# Editing a nanobody against a nuclear transport factor 2 family protein

The target was a nuclear transport factor 2 family protein from a Chloroflexota bacterium.

Target sequence: MQLSGDDRTAIQDLVSRYNMAHDTDDVDGWLDTFTEDATFITGRSRREGHAELREFFLHGGERLPNVRHITYNSVFEPIEGESERVMMHSDLLVFRADDPPVLVLTRRYHDTLRRDGGEWRFERREITAD

Starting nanobody, numbered sequentially along the chain: QVQLVESGGGLVRTGGSLRLSCAASGSGLRILVAKWYRQAPGLQREWIATIFPGDLIDYASSVEGRFTGSRENEETVYLYLNNLEPEDTAVYYCEVLDYYTLESYWGQGTQVTVSS

Computed backbone of the complex, before any changes:
Amino acid sequence: MQLSGDDRTAIQDLVSRYNMAHDTDDVDGWLDTFTEDATFITGRSRREGHAELREFFLHGGERLPNVRHITYNSVFEPIEGESERVMMHSDLLVFRADDPPVLVLTRRYHDTLRRDGGEWRFERREITAD
Amino acid sequence: QVQLVESGGGLVRTGGSLRLSCAASGSGLRILVAKWYRQAPGLQREWIATIFPGDLIDYASSVEGRFTGSRENEETVYLYLNNLEPEDTAVYYCEVLDYYTLESYWGQGTQVTVSS
């Protein structure tokens, strides 16, 4: 079981697309980073599927003006016997793009990624506080 | 059953001051970001201030210099209304982003009435 360099690059692109879509209010682009059956967990809150995720995106207070989500320190954990899934853990920084920039929030991601039709998507994304 | 309670509204004369509070106590909710809005009769709800973590606060131009936000602790924020004018008459609402779930919650509102 190996995660290829092309897979790692595609997953980094996925992460960037997620953050850019969030930061530019692109709900369709954001949803496209998730599988249709995806699970999204924030603390005690759990959402399943694109309909619940859309509601969270559109009506959640996380939509802060002028922010930049930056994901870093991504570490992959292979899943035994799986070639189409991988676990990933990473750190998140959220900045207000003021002058000077202001750190607003830090979090950690705990993800399961699934590849369907050559495309990686979040199957499960859990956000935890430090 | 998350409950936000705005308080501190009332009747005040032009030039007067009030302190509004928004409290999330007893809910398990911790305030990451708080926003203040107001709505006058027949008008759309107007954003007036956002209180971020730390000392960062954004204000609408209509209230900048007269209103001051502050954070008391993880469960309570304030909005100080100074030099009030009849045009400031409205129901004032608090919206809170929860630290744990990243969900928004609204209070019921507190009435501010400014008389000439």

Nothing was assayed; all structures and effects on binding were computed predictions.

## Design 1: Leu97Thr and Tyr99Asn

With threonine in place of Leu97 and asparagine in place of Tyr99, the binder's predicted affinity fell. In its CDR3 loop, Leu97 had rested against target Gly61 and Glu62, while Tyr99 lay against target Arg107 and Ala129 and hydrogen-bonded to Arg107 through its backbone. Smaller polar side chains may have covered these surfaces poorly, though the variant could not be placed reliably. The starting design remained the template for further edits.

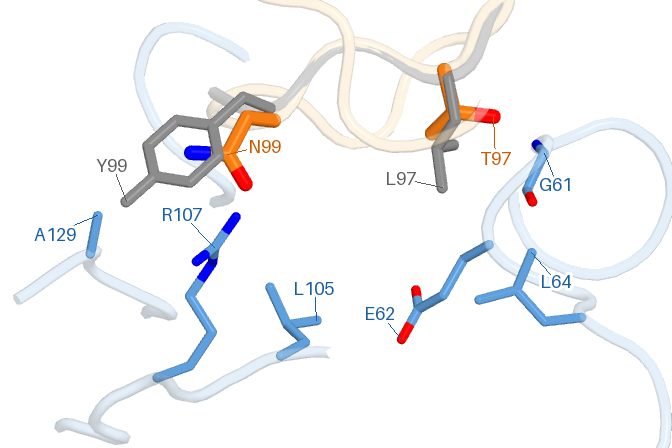
Threonine in place of Leu97 and asparagine in place of Tyr99, overlaid on the template's pose, with old side chains gray, new ones orange and target residues, including Gly61, Glu62 and Arg107, blue. Each close-up shows one of several predicted models, with close polar atoms joined by dashes; the text follows the consensus of the predictions, so the two can differ.

## Design 2: Phe52Thr and Tyr99Pro

Threonine in place of Phe52 and proline in place of Tyr99 were predicted to destabilize the complex. Phe52, in CDR2, had leaned on target Leu64 and Arg96. The new contacts were uncertain, but threonine offers less surface than a ring, and proline restricts the backbone and removes its amide hydrogen, so either edit could have hurt.

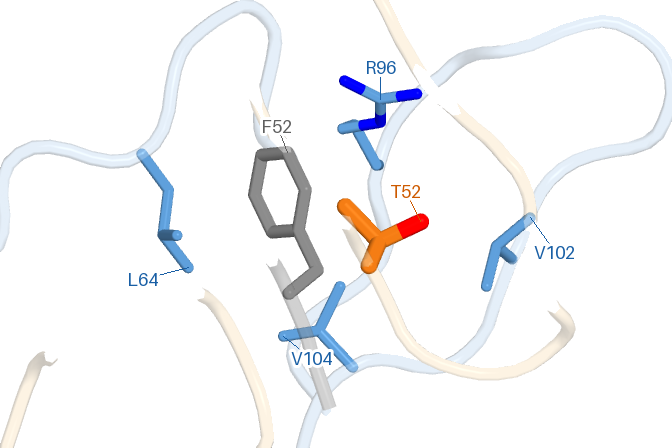
Threonine in place of Phe52, near target Leu64 and Arg96.

## Design 3: Leu56Lys and Leu97Val

For lysine in place of Leu56 and valine in place of Leu97, the model indicated improved binding. Binder position 97 traded target Gly61 and Glu62 for Arg63. In CDR2, Lys56 kept leucine's contact with target Arg96 but brought two positive charges together, normally a cost. The contacts did not clearly explain the gain. Both edits entered the template.

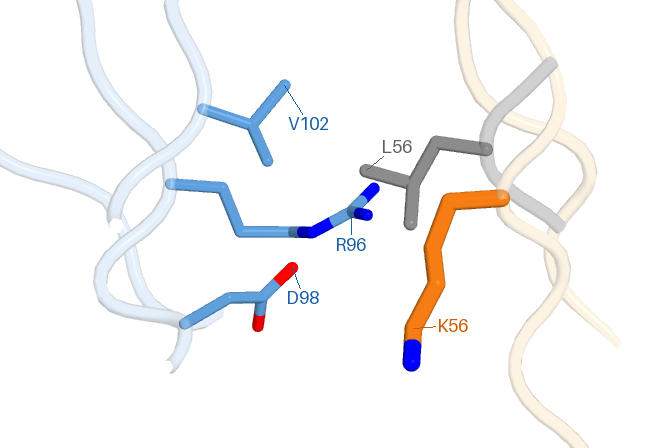
Lysine in place of Leu56, near target Arg96 and Asp98.

## Design 4: Ser27Thr and Glu103Asp

With threonine in place of Ser27 and aspartate in place of Glu103, modelled binding ended up about as good as before. CDR1 position 27 lost a glancing contact with target Arg44. In CDR3, Asp103 kept glutamate's hydrogen bond to target Ser45 and salt bridge to Arg47, but no longer nestled against Ser45 and Phe56. Binder Val97 also picked up target Gly61. The preserved polar bonds may explain the tolerance. Neither edit was kept.

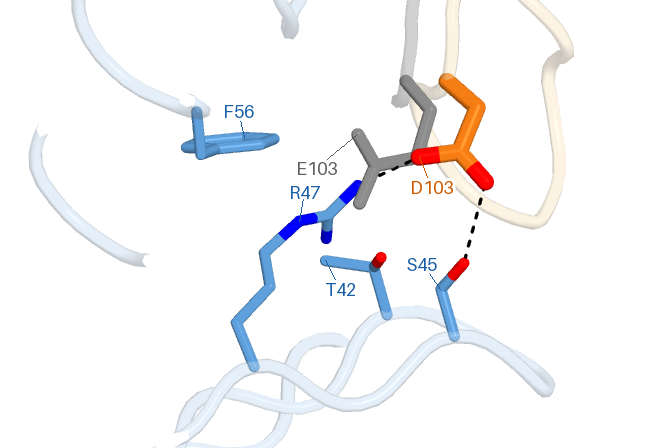
Aspartate in place of Glu103, near target Ser45, Arg47 and Phe56.

## Design 5: Lys56Leu and Tyr99Lys

The prediction for leucine in place of Lys56 and lysine in place of Tyr99 put this design far below the template. No dependable pose emerged. Restoring leucine beside target Arg96 undid half of Design 3, while Lys99 set a positive charge where tyrosine's backbone had bonded to target Arg107. Repulsion there was plausible but unproven.

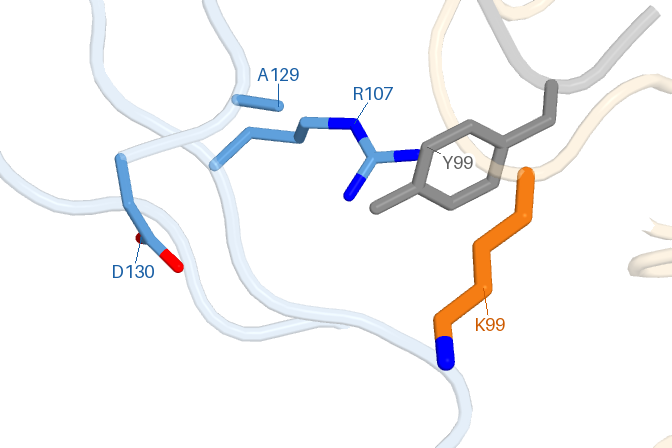
Lysine in place of Tyr99, near target Arg107, Ala129 and Asp130.

## Design 6: Ser27Arg and Val33Ile

Given arginine in place of Ser27 and isoleucine in place of Val33, the nanobody was expected to bind worse. In CDR1, Ser27 had grazed target Arg44, and Val33 had sat against target Leu64. Arginine might have been repelled, or isoleucine's extra carbon might have crowded a close fit; the structure was too uncertain to tell.

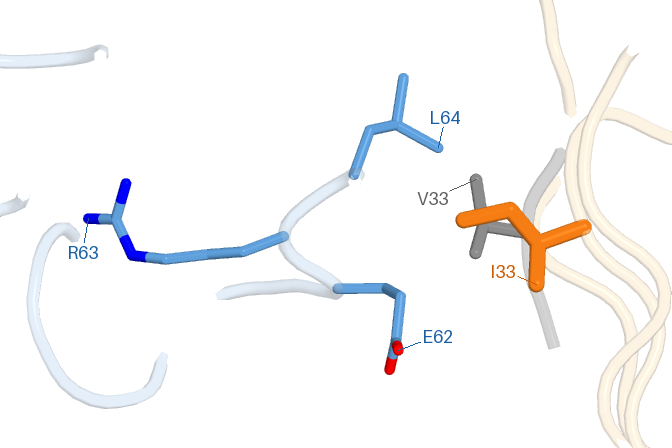
Isoleucine in place of Val33, near target Glu62, Arg63 and Leu64.

## Design 7: Tyr99Lys and Thr101Ser

When the binder carried lysine in place of Tyr99 and serine in place of Thr101, its computed affinity fell sharply. The original residues had made backbone hydrogen bonds to target Arg107 and Thr42, respectively, and Thr101 had also touched target Ser45. Side chains influence a loop's shape, so these edits may have disturbed even backbone bonds, although the new geometry was unresolved.

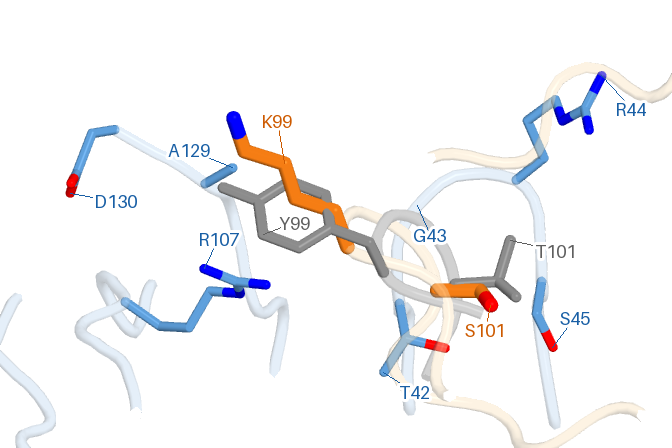
Lysine in place of Tyr99 and serine in place of Thr101, near target Thr42, Ser45 and Arg107.

## Design 8: Phe52Tyr and Val97Leu

Tyrosine in place of Phe52 and leucine in place of Val97 left the complex's predicted stability about unchanged. The template's Phe52 touched target Pro65 and Arg96, whereas tyrosine kept only Pro65. Leucine met target Arg63 just as valine had. Retaining a ring at one site and a branched hydrocarbon at the other seemed acceptable, but neither edit was carried forward.

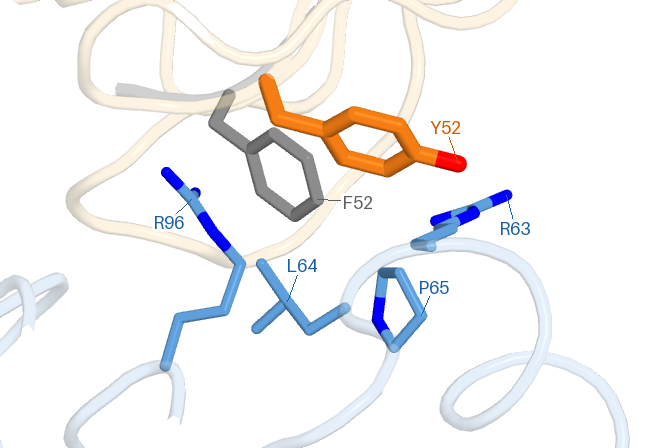
Tyrosine in place of Phe52, near target Pro65 and Arg96.

## Design 9: Tyr99Met and Glu103Ile

For methionine in place of Tyr99 and isoleucine in place of Glu103, the model reported severely impaired binding. It offered no trustworthy pose, but isoleucine's side chain cannot reproduce glutamate's bonds to target Ser45 and Arg47, as aspartate had. Losing the ring beside target Arg107 may have added to the cost.

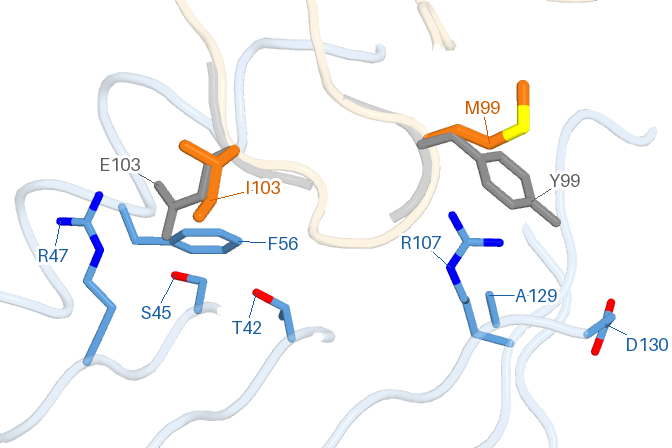
Methionine in place of Tyr99 and isoleucine in place of Glu103, overlaid on the template's pose near target Ser45, Arg47 and Arg107.

## Design 10: Tyr99Trp and Tyr100Gln

With tryptophan in place of Tyr99 and glutamine in place of Tyr100, predicted binding ended up far worse. Binder Tyr100 had only brushed target Thr42 and Gly43, while Tyr99 held the backbone bond to target Arg107. Perhaps the larger ring fitted badly, but without a settled structure or separate edits, glutamine's share remained unknown.

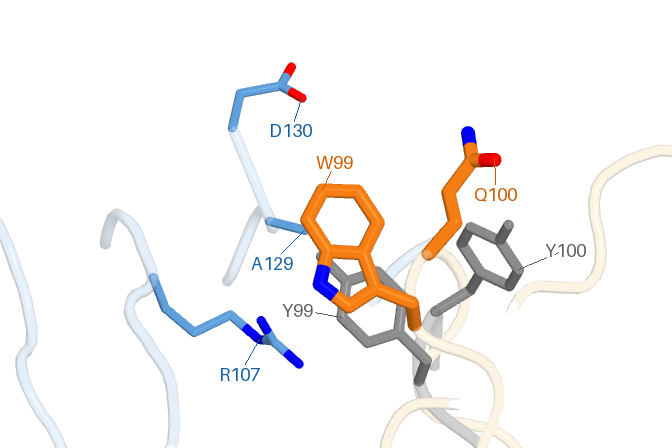
Tryptophan in place of Tyr99 and glutamine in place of Tyr100, with target Arg107, Ala129 and Asp130.

## Design 11: Leu102Phe and Glu103Tyr

Phenylalanine in place of Leu102 and tyrosine in place of Glu103 put modelled binding far below the template's. Both original residues had contacted target Phe56, and glutamate had bonded to target Ser45 and Arg47. The new arrangement was unclear, but two bulky rings may have crowded this patch while removing the charge that complemented the arginine.

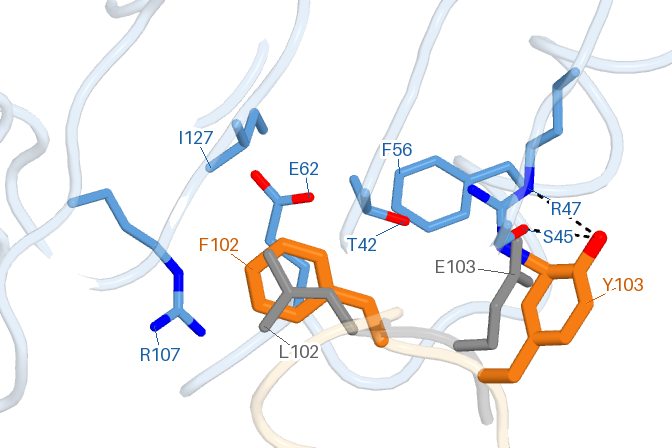
Phenylalanine in place of Leu102 and tyrosine in place of Glu103, near target Ser45, Arg47 and Phe56.

## Design 12: Glu103Thr and Ser104Thr

Given threonine in place of both Glu103 and Ser104, the nanobody was predicted to bind less well. Binder Ser104 had hydrogen-bonded to the backbone of target His59. Threonine retains a hydroxyl for such a bond but cannot replace glutamate's salt bridge to target Arg47. That made the lost charge a reasonable suspect, though no reliable pose confirmed it.

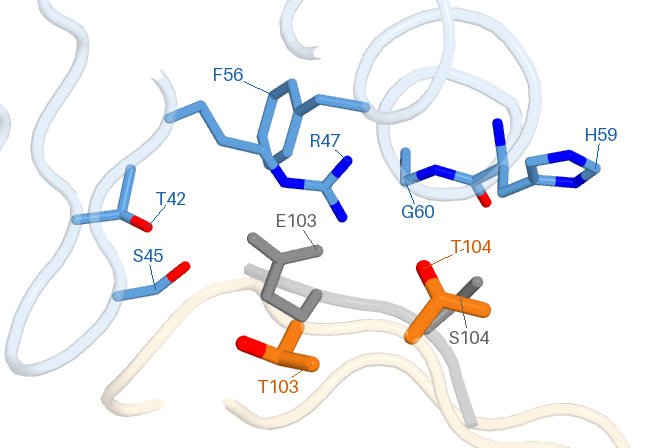
Threonine in place of both Glu103 and Ser104, overlaid on the template's pose near target Arg47 and His59.

## Design 13: Leu32Val and Phe52Ser

When the binder carried valine in place of Leu32 and serine in place of Phe52, its expected affinity dropped. Leu32, in CDR1, had met target Leu105, and Phe52 had covered target Pro65 and Arg96. Both replacements were smaller and might have left gaps, although their contacts could not be established.

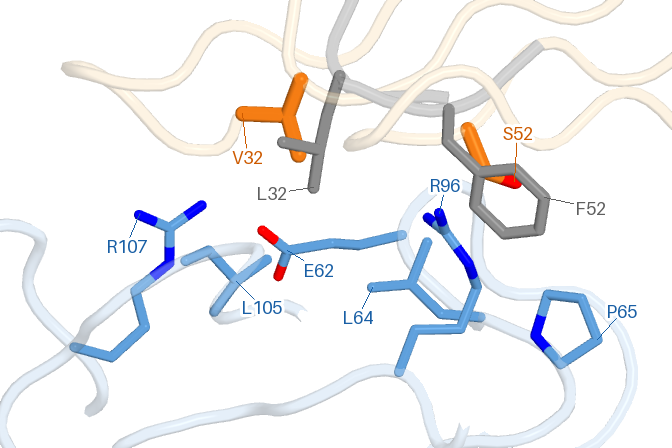
Valine in place of Leu32 and serine in place of Phe52, near target Pro65, Arg96 and Leu105.

## Design 14: Phe52Val and Tyr100Arg

Valine in place of Phe52 and arginine in place of Tyr100 greatly destabilized the modelled complex. Valine removed the ring from target Pro65 and Arg96. Arginine replaced a residue that had skimmed target Thr42 and Gly43, adding positive charge near an arginine-rich surface. Either could have contributed, and the binder's placement was left in doubt.

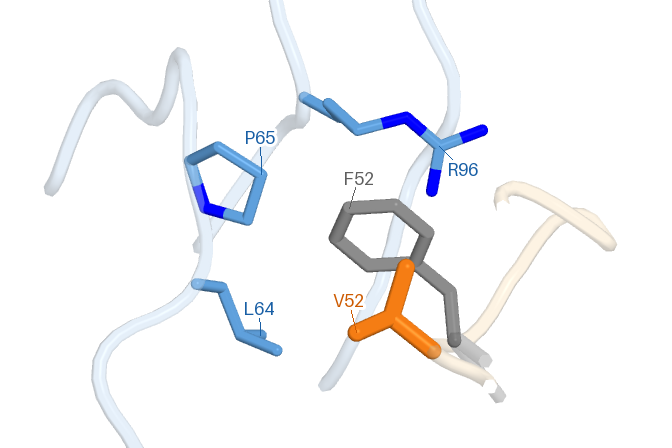
Valine in place of Phe52, near target Leu64, Pro65 and Arg96.

## Design 15: Val33Ile and Glu103Met

For isoleucine in place of Val33 and methionine in place of Glu103, the model indicated impaired binding. Methionine is flexible like glutamate but uncharged, so the salt bridge to target Arg47 was no longer possible. Isoleucine again added bulk where valine had met target Leu64. No convincing structure distinguished these explanations, and Design 3 remained the template.

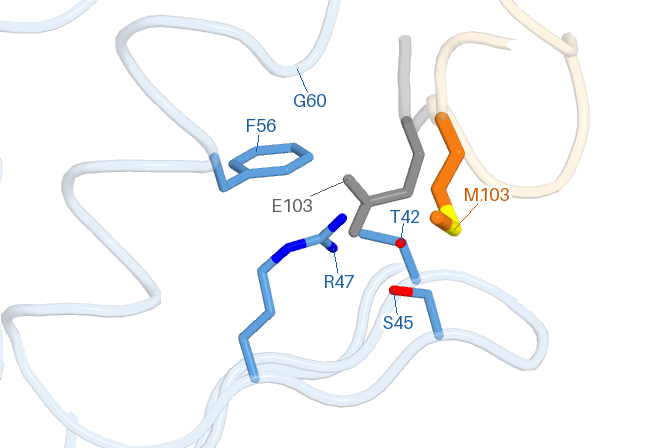
Methionine in place of Glu103, near target Ser45, Arg47 and Phe56.

## Design 16: Phe52Tyr and Tyr100Asp

With tyrosine in place of Phe52 and aspartate in place of Tyr100, predicted binding ended up better. Tyr52 retained target Pro65 and Arg96, added Leu64 and hydrogen-bonded to Arg96. Asp100 still grazed target Thr42 and Gly43 and now just reached Arg107, whose charge may have suited it. Binder Leu102 also gained a backbone-to-backbone hydrogen bond with target Gly61.

The same tyrosine had brought no gain alongside a different edit in Design 8, so it could not take sole credit. Both edits joined the template.

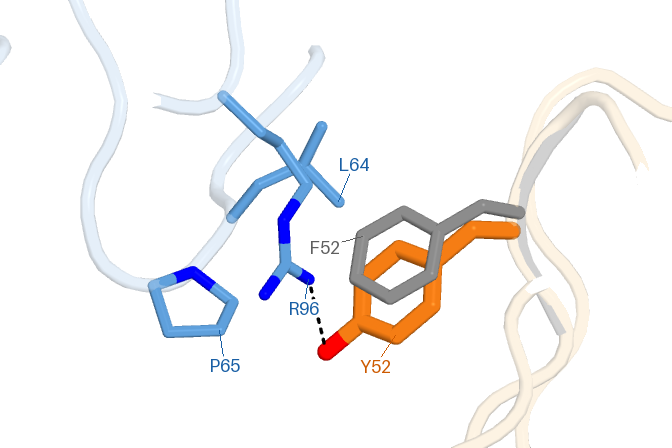
Tyrosine in place of Phe52, near target Leu64, Pro65 and Arg96.

## Design 17: Asp58Phe and Thr101His

The prediction for phenylalanine in place of Asp58 and histidine in place of Thr101 put this design far below the template. Asp58, in CDR2, had formed a salt bridge with target Arg96, which phenylalanine cannot make. Thr101 had fitted against target Arg44 and Ser45 while its backbone bonded to Thr42. Histidine may have been too bulky there, though the new contacts were undetermined.

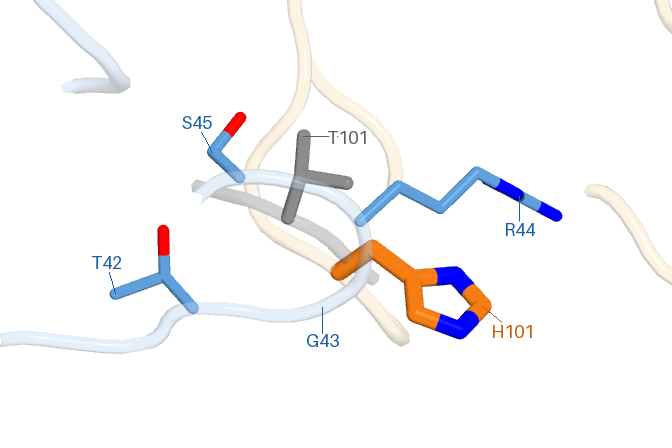
Histidine in place of Thr101, near target Thr42, Arg44 and Ser45.

## Design 18: Lys35Arg and Tyr52His

Given arginine in place of Lys35 and histidine in place of Tyr52, the nanobody was expected to bind far better. In CDR1, Lys35 had scarcely reached target Arg63. Arg35 lay against it and hydrogen-bonded to the backbone of target Glu62 and Arg63. His52 lost target Pro65 but kept Leu64 and Arg96, including the hydrogen bond.

Elsewhere, binder Val33 gained contact with target Glu62, and binder Glu95 formed a salt bridge with target Arg63, perhaps offsetting repulsion between the two arginines. The new bonds suggested a role for Arg35, but neither edit was tried alone. Both were kept.

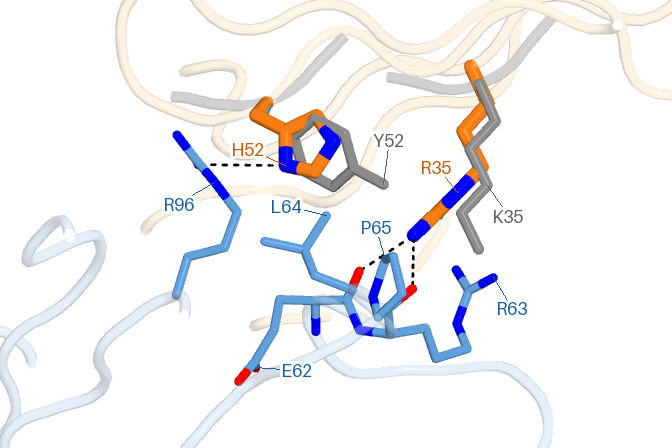
Arginine in place of Lys35 and histidine in place of Tyr52, near target Glu62, Arg63, Leu64 and Arg96.

## The resulting nanobody

Design 18 was the best overall, with predicted binding far better than at the start and an interface modelled with moderate confidence. It carried arginine in place of Lys35, histidine in place of Phe52, lysine in place of Leu56, valine in place of Leu97 and aspartate in place of Tyr100.

Final sequence: QVQLVESGGGLVRTGGSLRLSCAASGSGLRILVARWYRQAPGLQREWIATIHPGDKIDYASSVEGRFTGSRENEETVYLYLNNLEPEDTAVYYCEVVDYDTLESYWGQGTQVTVSS

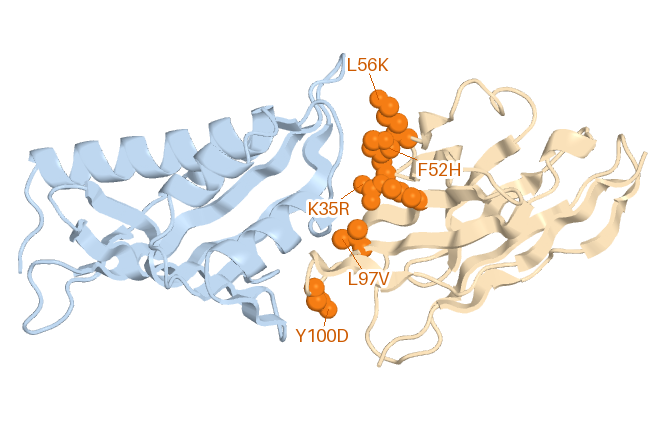
The whole final complex, with the target pale blue, the binder pale orange and side chains that differ from the start as orange spheres.

## What this target wants from a binder

Because edits came in pairs, preferences at single positions remained inferences. Along the target's Gly61 to Pro65 loop, the predictions favored arginine at binder position 35 to bond with the backbone, an acid at 95 to pair with target Arg63, and aliphatic side chains at 33, 97 and 102. Binder Leu32 and Pro53 added hydrophobic contact with target Leu105 and Val104, respectively.

Around target Arg96, they favored a hydrogen-bonding ring at binder position 52 and retention of Asp58, although its salt bridge was absent from the final model. Binder Lys56 was accommodated there, ultimately pairing with target Asp98. In CDR3, they favored Tyr99 and Thr101, with their backbone bonds to target Arg107 and Thr42, an aspartate between them, and an acid at 103 facing target Ser45 and Arg47.

The predictions argued against replacing binder Tyr99, even with tryptophan, removing the charge at 103, putting small side chains at 52 or enlarging Val33 to isoleucine. Every design containing one of those edits was predicted to bind worse than its template.